The target was an N-acetyltransferase from Lactobacillales.

Target sequence: MTDPLKSTNTIDIDTEQIIIRPAELADAAQLTEIYNYYIQNTTISFRIALTDVSLKEEQITERIGINPFLVADYDGQVIGFAYTSDAGAYEGYNPSKEISIYLDAHIQAKGIGSRLYSALEKEVIDNYPDIYKLVSQVTGTNESSLKFHEKHGFKQYGICKNMGYKFDQWLDVIYLEKDIRPFN

Starting nanobody, numbered sequentially: QVQLVESGGALVQPGGSLRLSCAASGFTSRYNSYRWYRQAPGKEREWVAYILSKIDYISYEDSVKGRFTISRDDARNTVYLQMNSLKPEDTAVYYCAKSEGDRDDDLYYSWGQGTQVTVSS

Computed backbone of the complex, before any changes:
Amino acid sequence: MTDPLKSTNTIDIDTEQIIIRPAELADAAQLTEIYNYYIQNTTISFRIALTDVSLKEEQITERIGINPFLVADYDGQVIGFAYTSDAGAYEGYNPSKEISIYLDAHIQAKGIGSRLYSALEKEVIDNYPDIYKLVSQVTGTNESSLKFHEKHGFKQYGICKNMGYKFDQWLDVIYLEKDIRPFN
Amino acid sequence: QVQLVESGGALVQPGGSLRLSCAASGFTSRYNSYRWYRQAPGKEREWVAYILSKIDYISYEDSVKGRFTISRDDARNTVYLQMNSLKPEDTAVYYCAKSEGDRDDDLYYSWGQGTQVTVSS
Repeated sequence: MTDPLKSTNTIDIDTEQIIIRPAELADAAQLTEIYNYYIQNTTISFRIALTDVSLKEEQITERIGINPFLVADYDGQVIGFAYTSDAGAYEGYNPSKEISIYLDAHIQAKGIGSRLYSALEKEVIDNYPDIYKLVSQVTGTNESSLKFHEKHGFKQYGICKNMGYKFDQWLDVIYLEKDIRPFN
Repeated sequence: QVQLVESGGALVQPGGSLRLSCAASGFTSRYNSYRWYRQAPGKEREWVAYILSKIDYISYEDSVKGRFTISRDDARNTVYLQMNSLKPEDTAVYYCAKSEGDRDDDLYYSWGQGTQVTVSS
């Protein structure tokens, strides 16, 4: 879960008009803009290089049937998104998924992060019966994301101190997990 | 073993044509999109074209639109790049890349060794 930087120019919106839906190819440009903001301006993403629309198009389509990808849509404007990704490189990792949630940093929408997470979790539980565990990685300075994860039942299982470097500072990574299905 | 092998690179005159091939073997991944990239001397690697597997979608970098065509033959696990109306600025090593995974907020790829295309009079 990301917590966008607060700004004096954020815009409040009517949350009753927000629809949570699967990502579509046409969303790629808006997803790219939201994601690149975090790359350029925050330690929430450790990426340095910007992504592009073609890569987001590919992510949307390659995730079909594998990694659910949802957007929060406010009257045609994408204001946030959430998806799973693979927890590891090999098939033995397939029962676990990493979650990611990004909100448009310039939009104030009460509870939209929780709505995105809850919809994503429900999608996994209902339609991905082979997934048992969700994991998340949070930059150590992102206290609101840590509180968000705890609220949604994640528990810390580790910390890697000084794991990343960005903006002339060393950054810790906190590792969180949640079991969503009994192990059998 | 996972392998991507490009072939078909050659020396050709301006205005000529080449067809590059990329044969994939050893992949069992759920991910199956392909990209062509190229790298000219002293420049960064740049994308050229990609083809998606789950929808019928193909995209090209602007400088090659109308001249290059990407296609796939799933029976042979092979992707092609038909290059027409070649220009000296198309001179580069051409690399095939295949999606392999989806980690750390990004897709990642296996890469071939590259095949040299030289366009010179």

Every structure and binding outcome here was predicted by modeling, not measured.

## Candidate 1: positions 33, 52 and 101

S to G at position 33, L to A at 52 and G to V at 101 were predicted to improve binding greatly. The smaller residues gave up contacts with target E58, while binder Y50 shifted to rest against it and hydrogen-bond to target T61 and E62, perhaps using the freed space. Binder V101 reached target A89. No mutation could be credited alone, and all three entered the reference.

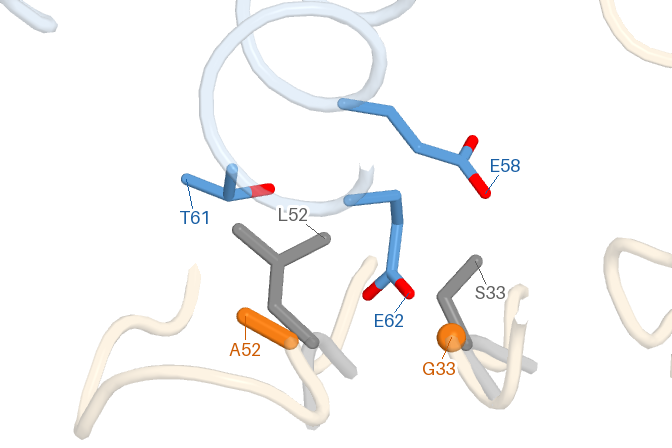
S to G at 33 and L to A at 52 beside target E58, T61 and E62, with old side chains gray, new ones orange and target residues blue. Throughout, dashed lines are the polar contacts of just the one model drawn; the discussion ignores those that don't recur across predictions.

## Candidate 2: positions 59 and 103

Checked in silico, S to H at position 59 with R to T at 103 looked like a large downgrade. Position 59 stayed marginal, but binder T103 lost arginine's contact with target G88. Binder S53 also lost its hydrogen bonds to target E62, suggesting a wider disturbance.

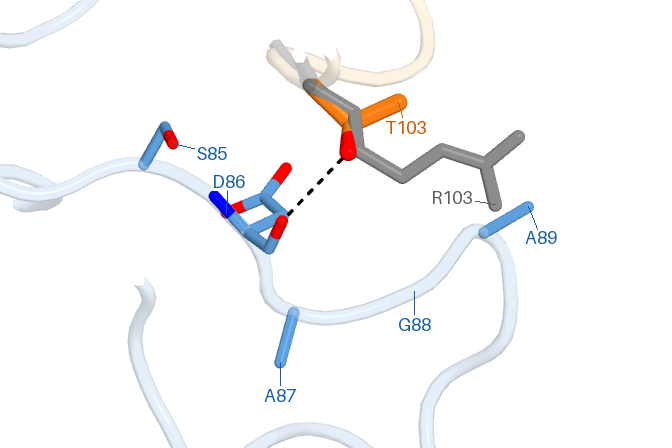
R to T at 103 beside target S85 through A89.

## Candidate 3: positions 33 and 106

For G to S at position 33 with D to N at 106, the prediction was sharply reduced binding. Binder D106 had formed a salt bridge with target R47, which neutral asparagine cannot do. That was only a possible cause, since the candidate could not be placed reliably.

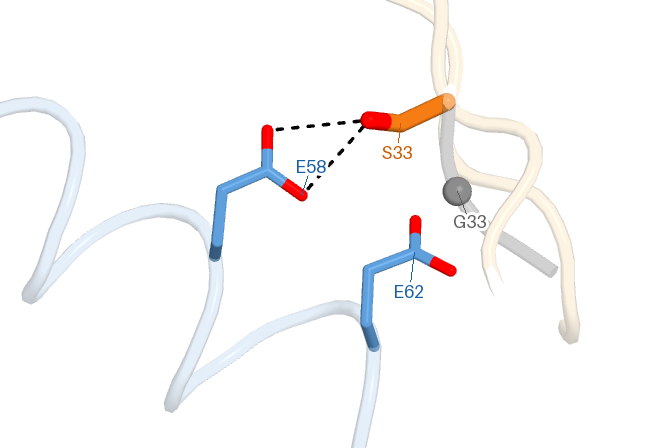
G to S at 33 beside target E58 and E62.

## Candidate 4: positions 106 and 109

D to Y at position 106 with Y to A at 109 appeared to impair modeled binding severely. Binder Y106 lay against target R47 and L55 without the salt bridge, while A109 lost tyrosine's packing and hydrogen bond to target E58. The new packing apparently could not cover those losses.

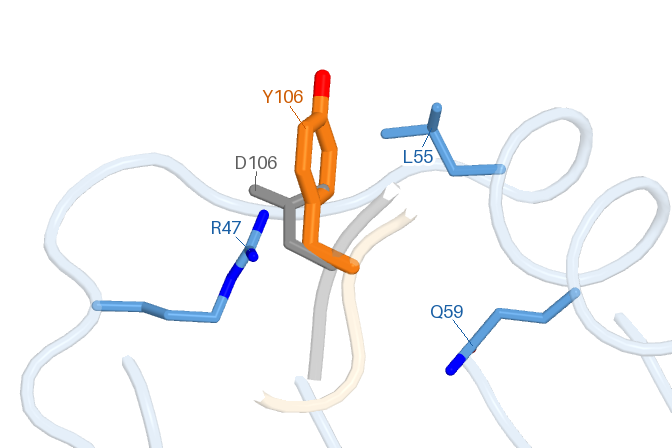
D to Y at 106 beside target R47, L55 and Q59.

## Candidate 5: positions 30 and 105

R to N at position 30 with D to K at 105 was predicted to weaken binding greatly. Binder R30 had paired with target D86 and contacted I66 and N94; asparagine kept none of this. Binder D105 had hydrogen-bonded to target Y35, Y83, S100 and Y102, a hydroxyl cluster suited to a carboxylate. Lysine instead lay against target S85.

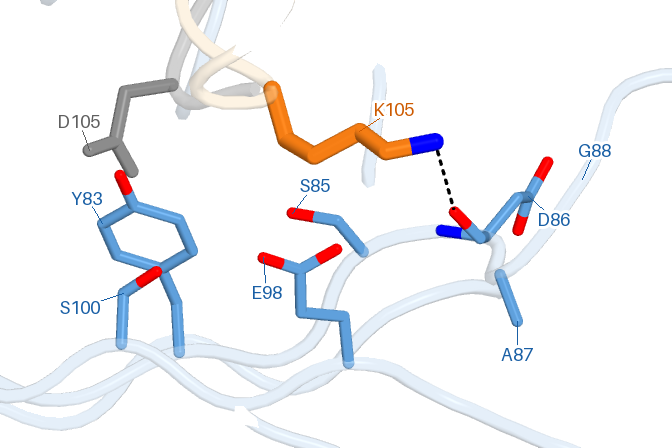
D to K at 105 near target Y83, S85, D86 and E98.

## Candidate 6: positions 35, 102 and 107

In silico, R to M at position 35, D to T at 102 and L to H at 107 looked like a major downgrade. No dependable pose emerged. The mutations removed the charges that had paired binder R35 with target E58 and binder D102 with target R63, and put a polar ring where leucine had met target E58 and Q59. Any could have contributed.

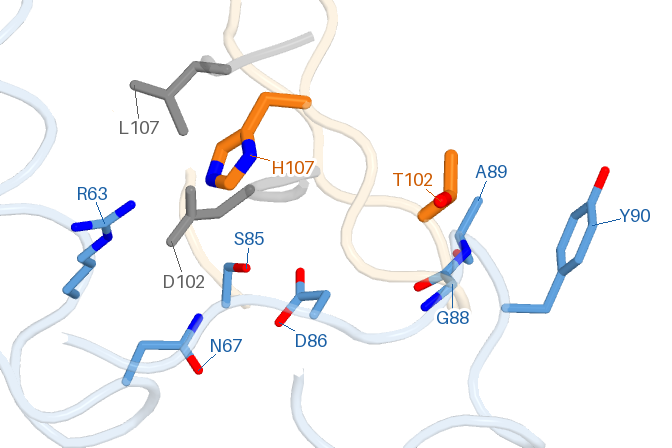
L to H at 107 and D to T at 102, overlaid on the reference pose, with target R63, N67 and D86.

## Candidate 7: positions 35 and 105

The predicted call on R to H at position 35 with D to Y at 105 was much reduced binding. The pose was uncertain. Histidine was probably too short and weakly charged to replace arginine at target S54 and E58, and tyrosine may have crowded the hydroxyl cluster.

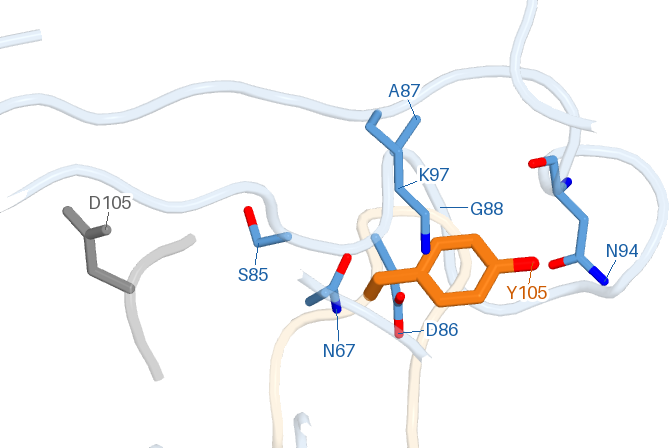
D to Y at 105, overlaid on the reference pose near target S85, D86 and K97.

## Candidate 8: positions 33, 57 and 59

G to I at position 33, Y to Q at 57 and S to L at 59 appeared to impair predicted binding heavily. Without a trustworthy complex, the reasons remained tentative. Isoleucine may have been too bulky beside target E62, and glutamine lacked the ring that had rested on target L25 and E57.

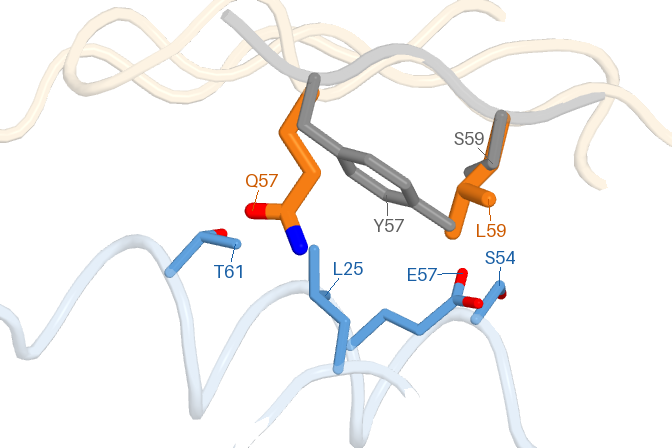
Y to Q at 57 and S to L at 59, overlaid on the reference pose near target L25 and E57.

## Candidate 9: positions 31 and 32

Y to F at position 31 with N to K at 32 was predicted to weaken binding. Binder K32 kept the backbone hydrogen bond to target E62. Binder F31 still covered target E62 and I66 but lost hydrogen bonds to N67 and D86, making the missing hydroxyl the likelier cause.

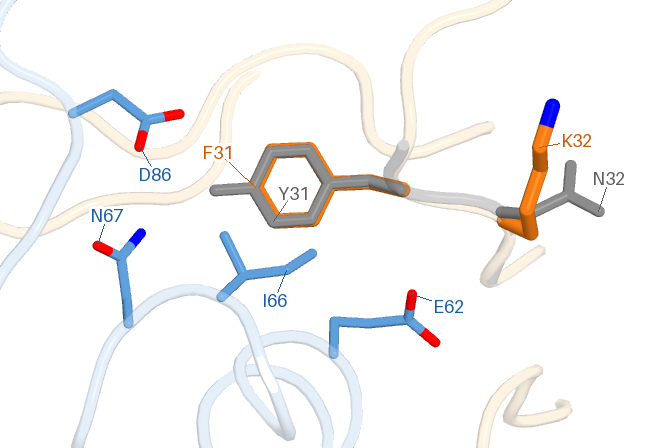
Y to F at 31 and N to K at 32 beside target E62, I66, N67 and D86.

## Candidate 10: positions 30 and 50

When modeled, R to W at position 30 with Y to D at 50 looked like a steep downgrade. Placement was unreliable. Tryptophan could not keep the salt bridge to target D86, and aspartate probably faced repulsion from target E58 and E62, both former partners of binder Y50.

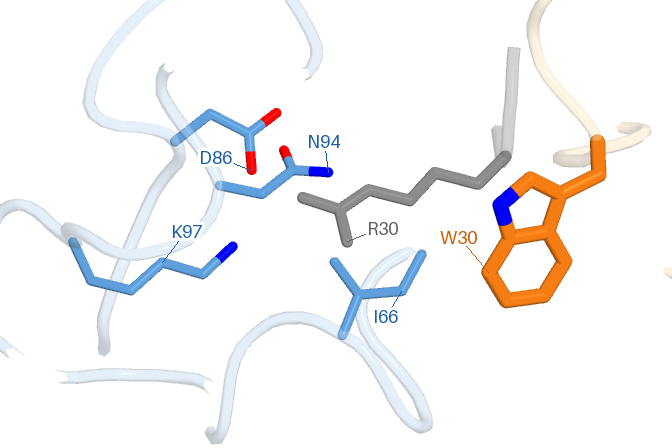
R to W at 30, overlaid on the reference pose near target I66, D86 and N94.

## Candidate 11: positions 55 and 103

For I to T at position 55 with R to Y at 103, the prediction was greatly reduced binding. Binder I55 had leaned on target T61, and binder R103 on target G88. No credible pose resulted, and those modest contacts did not explain so large a drop.

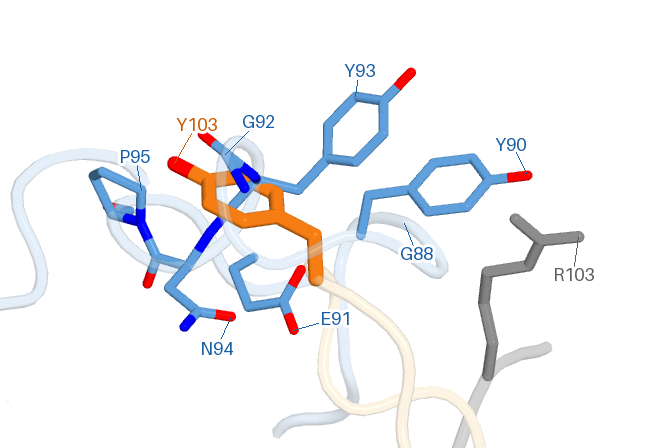
R to Y at 103, overlaid on the reference pose near target G88, Y90 and E91.

## Candidate 12: positions 30 and 32

R to N at position 30 with N to H at 32 appeared to impair computed binding severely. The complex was unresolved. Binder N32 had held target E62 through its backbone, so losing arginine's reach to target D86 seemed the likelier problem, though no candidate isolated it.

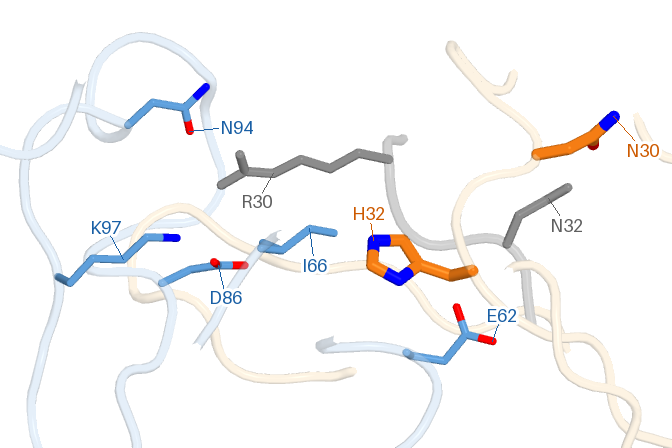
R to N at 30 and N to H at 32, overlaid on the reference pose near target E62 and D86.

## Candidate 13: positions 33 and 58

G to S at position 33 with I to T at 58 was predicted to improve binding. Restored binder S33 hydrogen-bonded to target E58 and nestled against E58 and E62, while binder position 58 made no lasting contact before or after. This suggested that candidate 3 had suffered mainly from losing binder D106. The candidate replaced candidate 1 as the reference.

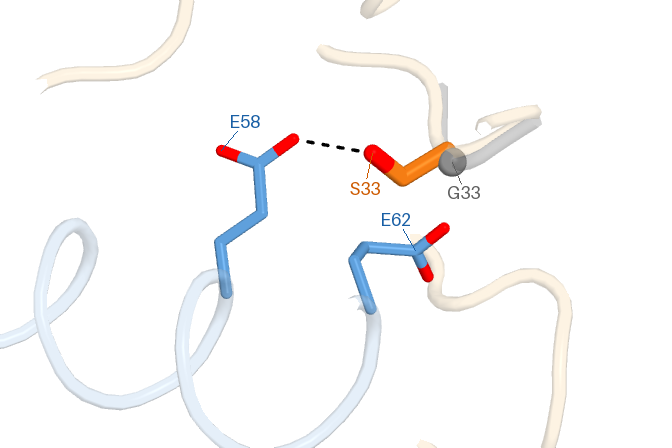
G to S at 33 beside target E58 and E62.

## Candidate 14: positions 33 and 107

Checked in silico, S to G at position 33 with L to F at 107 looked like a downgrade. Glycine surrendered serine's hydrogen bond to target E58. Binder F107 lost leucine's contact with that same glutamate and only grazed target R47.

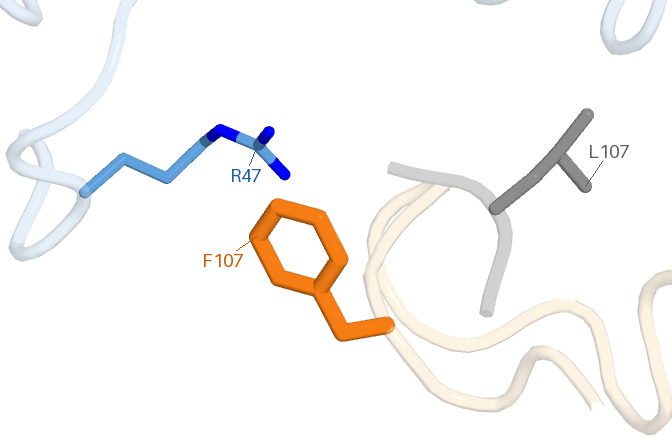
L to F at 107 near target R47, with the reference overlaid on the new pose.

## Candidate 15: positions 27, 102 and 103

The predicted call on F to S at position 27, D to E at 102 and R to Y at 103 was sharply reduced binding. Binder E102 kept the salt bridge to target R63 but lost the hydrogen bond to N67, perhaps through its extra length. Binder Y103 no longer touched target D86, and position 27 lost a faint contact with target E91.

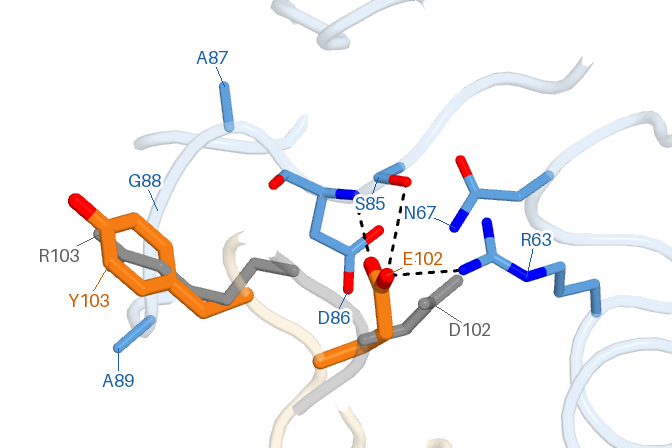
D to E at 102 and R to Y at 103 beside target R63, N67, D86 and G88.

## Candidate 16: positions 99 and 107

S to P at position 99 with L to F at 107 appeared to improve predicted binding. Binder F107 spread across target E58, Q59 and E62, where leucine had covered only E58, and binder Y50 regained a hydrogen bond to target E62. Position 99 remained peripheral. Proline may have shaped the loop, or binder S33 may have helped seat the ring; candidate 14 had neither. Both mutations were kept.

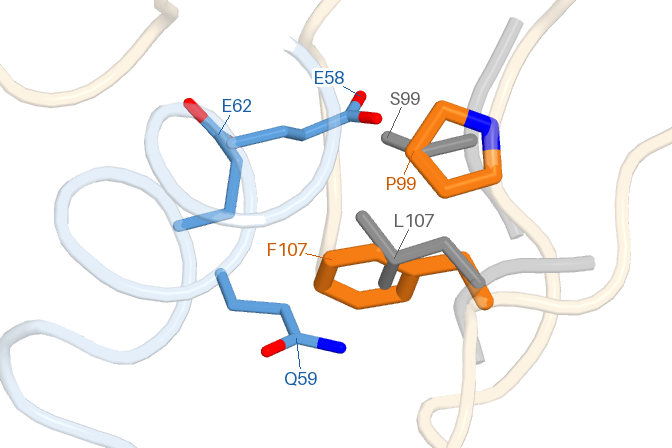
L to F at 107 and S to P at 99 beside target E58, Q59 and E62.

## What the predictions favored

Candidate 16 was the best overall, with a confidently modeled interface and far better predicted binding than the start. It carried A52, T58, P99, V101 and F107, with S33 restored.

Final sequence: QVQLVESGGALVQPGGSLRLSCAASGFTSRYNSYRWYRQAPGKEREWVAYIASKIDYTSYEDSVKGRFTISRDDARNTVYLQMNSLKPEDTAVYYCAKPEVDRDDDFYYSWGQGTQVTVSS

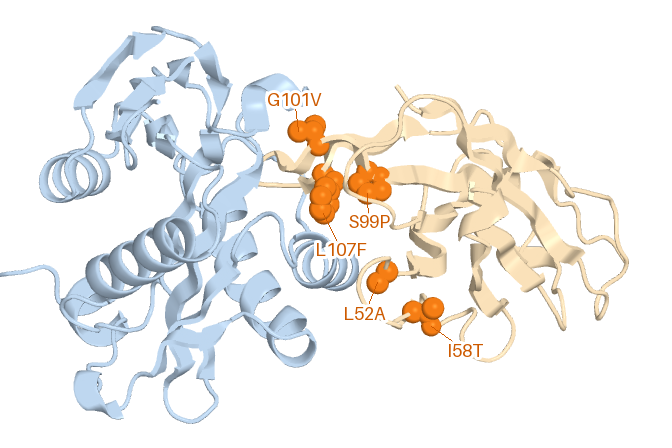
The final complex, target pale blue and binder pale orange, with side chains that differ from the start as orange spheres.

The predictions favored surrounding the target's acidic helix, at E57, E58 and E62, with hydrogen-bond donors and rings: binder S33, R35, Y50, Y57 and Y109, plus F107 when accompanied by P99 and S33. Around target D86 and N67, they favored a long cation at binder position 30 and tyrosine's hydroxyl at 31.

In CDR3 they favored aspartates: D102 for target R63, D105 for the hydroxyl-rich region around target Y35, and D106 for target R47. Candidates fared worse when they removed these charges, stripped interface tyrosines, or put bulk at 33 or an acid at 50. Because mutations always came in groups, each single-position preference remained an inference.